A minibinder against a Bacillaceae thioredoxin family protein

The starting design is a 72-residue helical minibinder that rests mainly on its fourth helix against a thioredoxin family protein from Bacillaceae. All structures and effects on binding described here come from computational prediction, not laboratory measurement.

Starting design: WDYFYYEEYYAYGSPRAFRRFLRRFLRELRRRGYRGEAYYYLLRLYRKIERGEYSEEDLEEAYLLVYLIVNN

Target: MSIHNIHTTSDLNEFVEKHHVALVYLSKENCSVCHALWPKVEEQLIHYPFISTAYVHLDDAEAVPSQYEVFTVPTILIFVKGREWYRASRFIRMEELQRQFEQLKKA

The two are predicted to dock like this:
Amino acid sequence: MSIHNIHTTSDLNEFVEKHHVALVYLSKENCSVCHALWPKVEEQLIHYPFISTAYVHLDDAEAVPSQYEVFTVPTILIFVKGREWYRASRFIRMEELQRQFEQLKKA
Amino acid sequence: WDYFYYEEYYAYGSPRAFRRFLRRFLRELRRRGYRGEAYYYLLRLYRKIERGEYSEEDLEEAYLLVYLIVNN
Repeated sequence: MSIHNIHTTSDLNEFVEKHHVALVYLSKENCSVCHALWPKVEEQLIHYPFISTAYVHLDDAEAVPSQYEVFTVPTILIFVKGREWYRASRFIRMEELQRQFEQLKKA
Repeated sequence: WDYFYYEEYYAYGSPRAFRRFLRRFLRELRRRGYRGEAYYYLLRLYRKIERGEYSEEDLEEAYLLVYLIVNN
């Protein structure tokens, strides 16, 4: 599993269109919750190698929030064939996220 | 622990009451041997709050870290 570090809106748009199942993790450098949650997400993703994962550094990608209608961090978006499948913000439960990953196995 | 009360401390309590809750919560985490990254971020925020050097955003971040620990 490789994590794509994304610093521009253009690269995010390309990532979402290129990958069959794409998870997008939206973060800011000054977001302790983002940094505390990420290791838990990363650990789960090890078990789902078919999910292509982008870590988006919003400090560098100012147009992303408006284009993807993201108002808070951390936010997780999941796209399937370029279409939004799922999103979660702020109050993220790993058990719910894992259920989404399991559903995506059968997609 | 009494994790369902943390919402009440944050929503209805004073910043001082929330600070006292955070101190007890961090102590309980230590007693349980919790050493996740969220613990260390919360401890640093708690120290900032204890010194009176905090914003409303710091309080919200501390609350979200508590939520993350309790629910994950």

The binder's Y41, E61, L65 and L68 meet a helical stretch of the target running from S32 to K40. Its Y63 and Y67 lie against F91 in a target loop, and L64 spans the two surfaces. Along that loop, binder E60 pairs with R90, N71 hydrogen-bonds to R93, and the terminal N72 hydrogen-bonds to the backbone of I92 and M94. Each variant edits the working design, meaning the best binder so far.

The first variant combines D2P and Y67W. For binding to the target, the pair is predicted to be highly beneficial. Position 2, in a loop, has no steady target contact either way. On helix 4, Y67 touches only the target's F91, whereas W67 also reaches I92 and R93, although binder E61 loses a hydrogen bond to target S32. The broader indole ring is the likely source of the gain, but this variant cannot separate the edits. Both enter the working design.

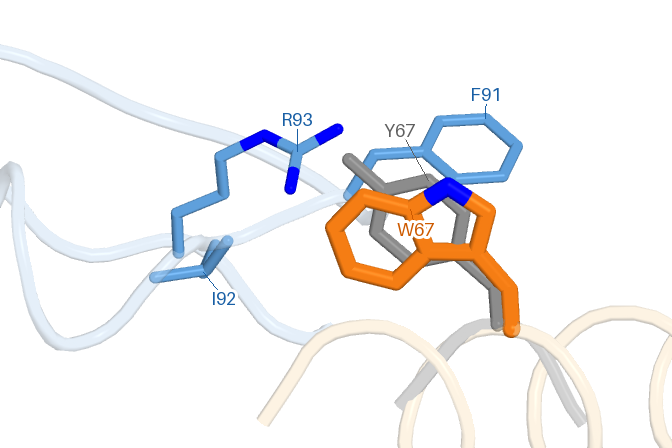
Y67W beside target F91, I92 and R93, with the old side chain gray, the new one orange and target residues blue. These views use one predicted model apiece and draw its polar contacts as dashes; a bond that most other predictions lack is treated as absent in the text.

If L65A and N72K go ahead, the working design is expected to remain the better binder by far. No confident pose emerges for the variant. Alanine offers less to cover target V33 than L65 does, and lysine replaces the asparagine at the I92 and M94 backbone with a positive charge near target K40. Either could be responsible, and neither is kept.

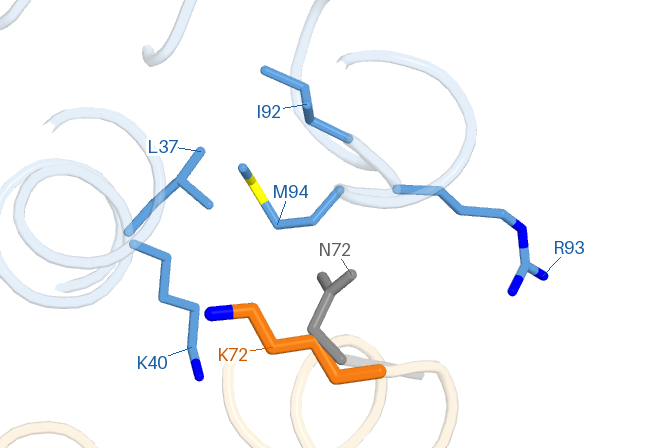
N72K, laid onto the earlier design's pose, with target L37, K40, I92, R93 and M94.

Carrying Y63F and N71M, the binder is predicted to be weaker than the working design. F63 loses the tyrosine's steady contact with target F91. M71 only grazes target R93 and lacks the amide with which asparagine can accept a hydrogen bond from arginine. Both helix 4 edits loosen contact with the target loop, and both are dropped.

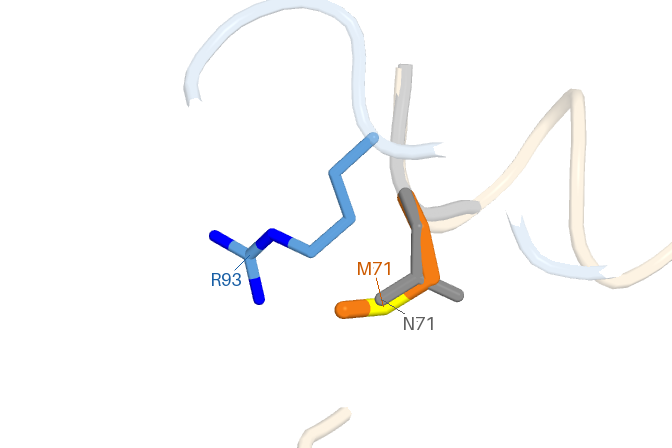
N71M beside target R93.

With E60Y and W67Y, the modelled consequence for complex formation is a loss. Y60 gives up the salt bridge to target R90 for glancing contact with R90 and F91, while Y67 retreats to F91 alone. Binder E61 regains its hydrogen bond to target S32, apparently without making up the difference. The working design keeps E60 and W67.

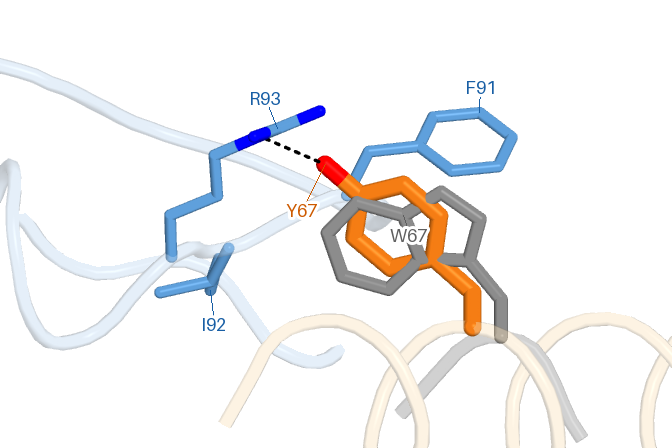
W67Y beside target F91, I92 and R93.

For binding to the target, L64K is predicted to be detrimental. L64 sits on helix 4 between the target's nonpolar V33 and F91. Lysine still touches both and also reaches R90, but that brings two positive charges together. Repulsion and the cost of placing a charge among nonpolar groups probably outweigh the added contact, so leucine stays.

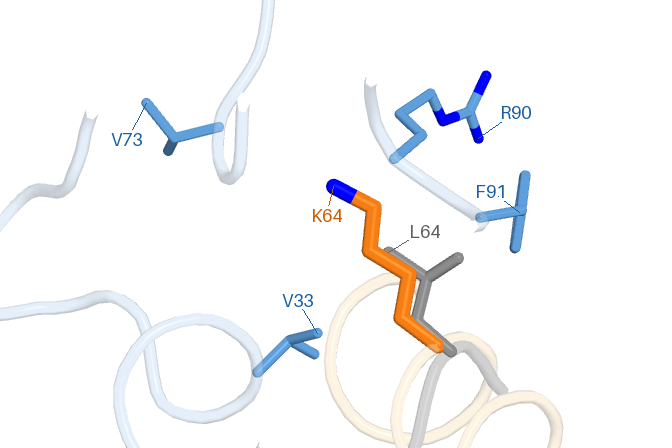
L64K among target V33, V73, R90 and F91.

If W67M goes ahead, the working design is expected to bind far better than the variant. Methionine holds on to target F91 but loses I92 and R93, and again the E61 hydrogen bond to target S32 returns. Because this edit stands alone, it shows that position 67 matters in its own right. A slim, flexible chain seems a poor substitute for a wide ring along this loop, and W67 is retained.

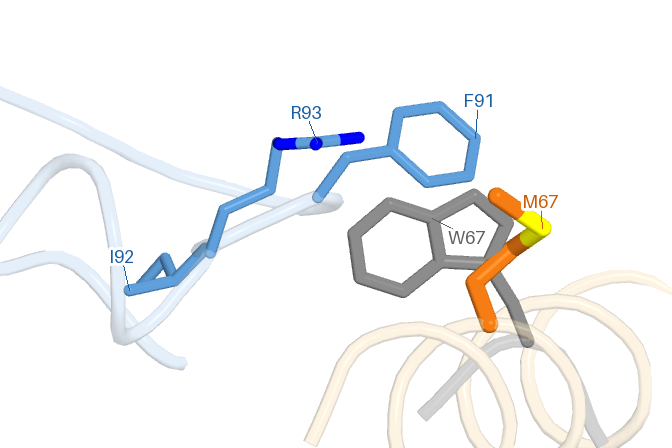
W67M beside target F91, I92 and R93.

Carrying E60D and N71L, the binder is modelled as weaker than the working design. The shorter D60 preserves the salt bridge to target R90, which binder L64 now touches too. L71 lies against target F91 and R93 without the asparagine's hydrogen bond, and the neighbouring W67 loses I92 and R93. This suggests that leucine disturbs the tryptophan's fit, though it is not tested alone. Neither edit is adopted.

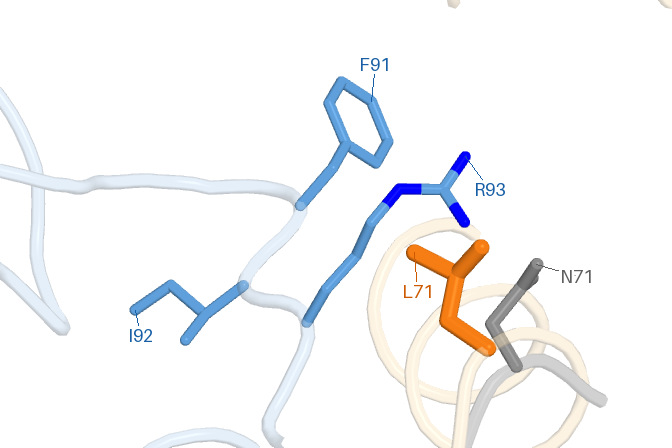
N71L beside target F91, I92 and R93.

For L68A with N72Y, the predicted effect on complex formation is a large loss. The variant has no confident pose, so only the original contacts offer clues. Alanine removes most of the side chain that covers target A36 and L37, and tyrosine puts a bulky ring where N72 meets the target backbone. Both edits are set aside.

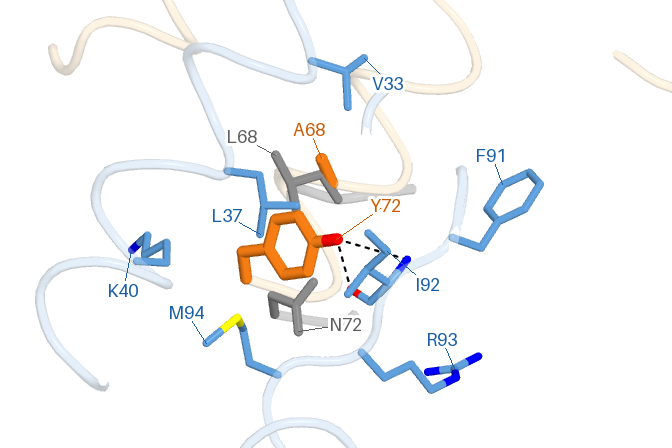
N72Y and L68A with target V33, L37, K40, F91, I92, R93 and M94.

For binding to the target, W67M with L68F is predicted to be strongly detrimental. M67 again reaches only target F91, and binder E61 recovers its hydrogen bond to S32. F68 adds target V33 and K40 to the leucine's A36 and L37, but binder L64 loses V33. W67M is very costly alone, so all that follows about phenylalanine is that its wider reach does not rescue the variant. The working design is unchanged.

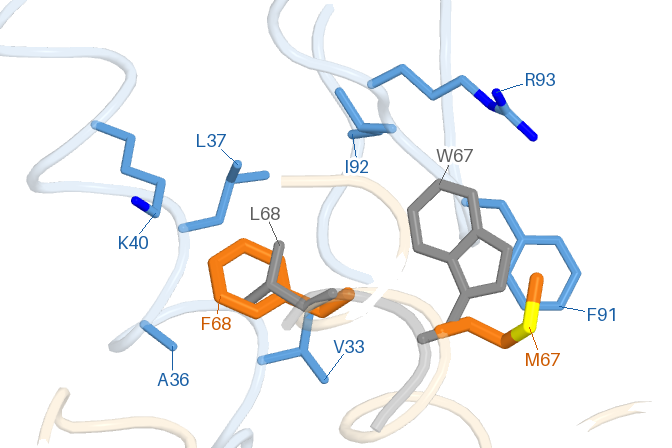
L68F and W67M with target V33, A36, L37, K40, F91, I92 and R93.

If F4P and G36E go ahead, the working design is expected to be outperformed. Both positions lie in binder loops and previously make no steady target contact. P4 still makes none, but E36 forms a salt bridge with target K40. That charge pair is the natural explanation, although an effect of proline on the binder's own shape cannot be excluded. Both edits are carried forward.

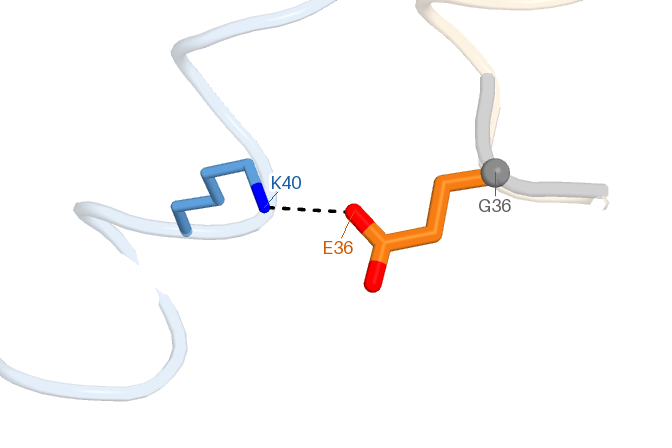
G36E beside target K40.

Carrying L45H, the binder is predicted to be stronger than the working design. The leucine on helix 3 has no steady target contact, whereas histidine rests against target S32 and hydrogen-bonds to it. Binder E61 gives up some packing against that serine. A polar ring plausibly suits the small hydroxyl side chain better than a hydrocarbon can, and H45 joins the working design.

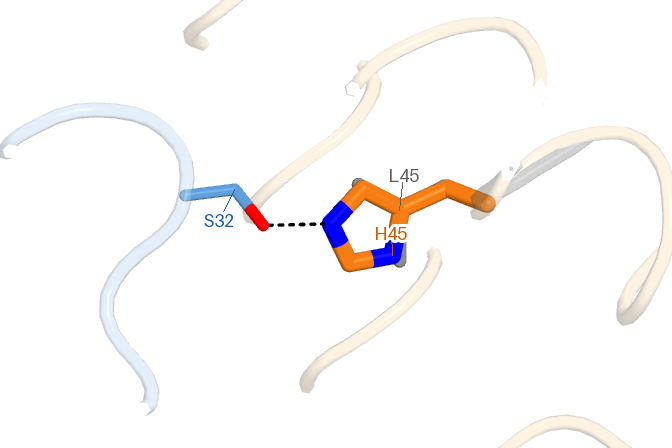
L45H beside target S32.

With E61K, the computed consequence for complex formation is a large loss. E61, on helix 4, hydrogen-bonds to the backbone of target S32 and V33, at the start of a helix where exposed NH groups typically welcome a negative charge. Lysine cannot accept such bonds and only brushes target N30, S32 and V33. Binder E60 picks up its salt bridge to target R90, which has lapsed in the working design, but this evidently falls short. E61 stays.

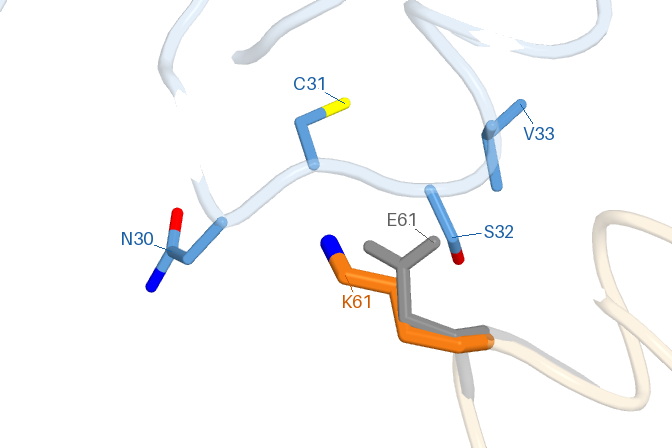
E61K beside target N30, C31, S32 and V33.

For binding to the target, L65S with L68V is predicted to be severely detrimental. The original leucines together cover target S32, V33, A36, L37 and K40, and without them no reliable pose is found. Serine is small and polar, and valine is shorter and less comfortable in a helix, so the pair probably hollows out the nonpolar core of the interface. Both leucines remain.

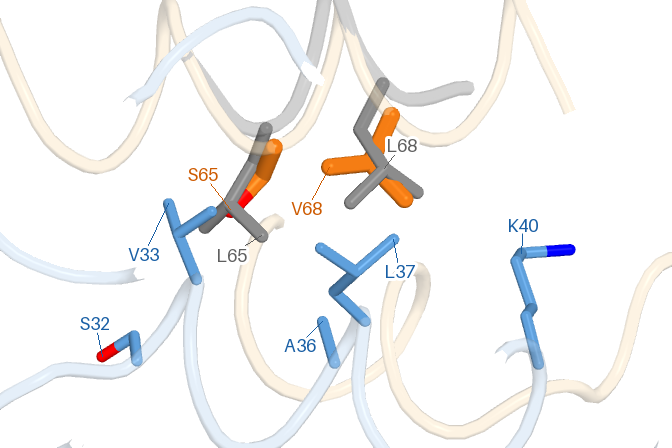
L68V and L65S with target S32, V33, A36, L37 and K40.

If R44Q and W67M go ahead, the working design is expected to stay the better binder. Position 44, on helix 3, has no steady target contact with either residue. M67 once more loses target I92 and R93, while at target S32 the binder regains its E61 hydrogen bond and loses H45 packing. The drop is milder than for W67M alone, but the working design has changed since, so R44Q cannot be credited. Neither edit is kept.

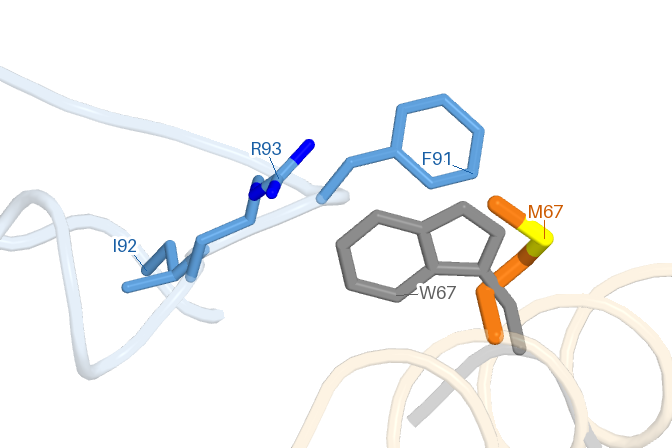
W67M with target F91, I92 and R93.

Carrying Y10L, the binder is predicted to be about equal to the working design. Position 10 is on helix 1, and neither side chain makes steady contact with the target, which fits the lack of an effect. Y10 stays.

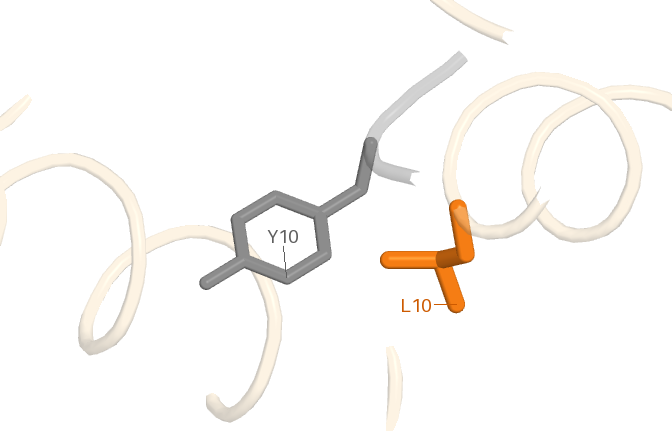
Y10L, with the old binder laid onto the new pose and no target residue near enough to draw.

For L65F with N72S, the modelled effect on complex formation is a large loss. The variant cannot be placed on the target with confidence. Phenylalanine needs more room than leucine beside target S32 and V33, and the shorter serine may fail to reproduce the contacts of N72 with target K40, I92 and M94. Both are discarded.

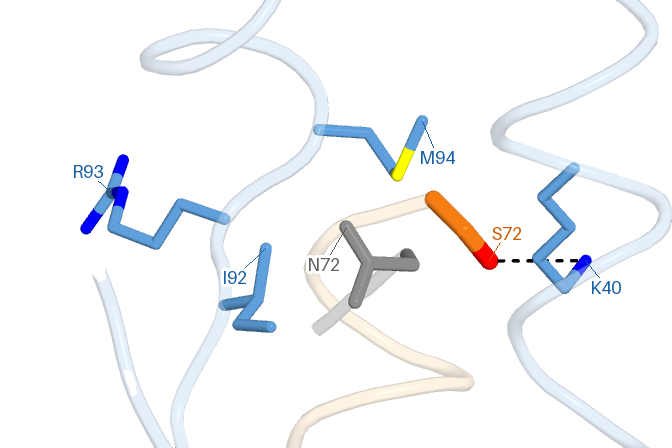
N72S beside target K40, I92, R93 and M94.

For binding to the target, L65F alone is predicted to be strongly detrimental. Here a pose is found, with F65 touching target A36 as well as S32 and V33. However, binder H45 loses both its hydrogen bond and its packing at S32, and binder Y41 trades target H35 for A36. The ring appears to crowd helix 3 out of position. L65F is thus costly even without N72S, and leucine is retained.

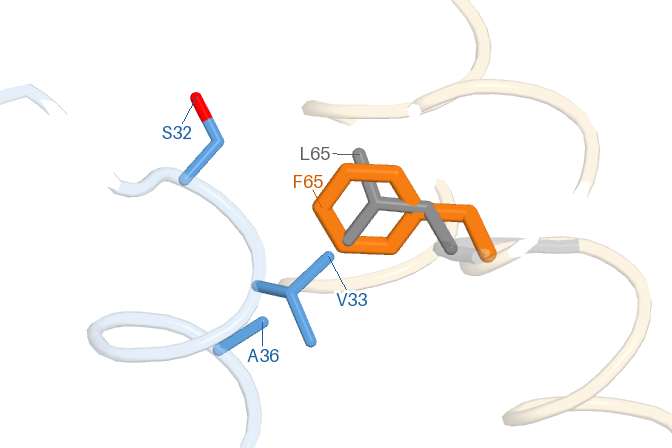
L65F beside target S32, V33 and A36.

The best design overall carries D2P, F4P, G36E, L45H and Y67W. Its modelled interface is confident, and it is predicted to bind far better than the starting design.

Final design: WPYPYYEEYYAYGSPRAFRRFLRRFLRELRRRGYREEAYYYLLRHYRKIERGEYSEEDLEEAYLLVWLIVNN

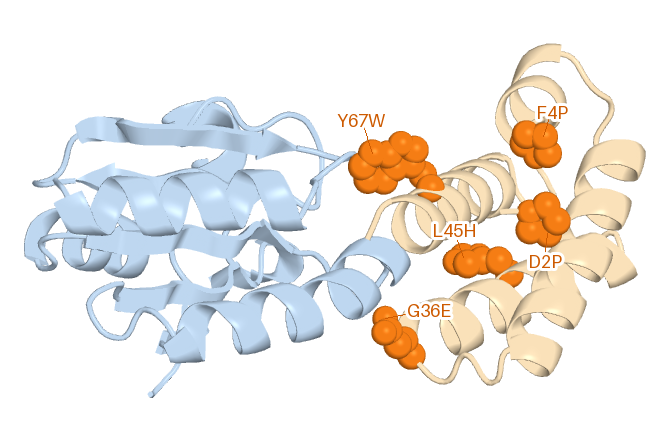
The whole final complex, with the target pale blue, the binder pale orange and side chains that differ from the start as orange spheres.

The predictions favor a binder that covers the target's V33, A36, L37 and F91 with a nonpolar helix face: leucines at 64, 65 and 68, and tryptophan at 67 extending to I92 and R93. Around this core they favor glutamate at 61 for the target's S32 and V33 backbone, histidine at 45 for S32, and probably glutamate at 36 for K40. Y63, N71 and N72 also look worth keeping against the target's F91 to M94 stretch, although they, like L68, are only ever edited alongside another position.

The predictions disfavor lysine at 61 or 64, a smaller side chain at 67, phenylalanine at 65, and combinations that shrink L65 or L68. Touching more of the target is not enough when the new side chain brings like charges together or displaces a neighbour's hydrogen bond.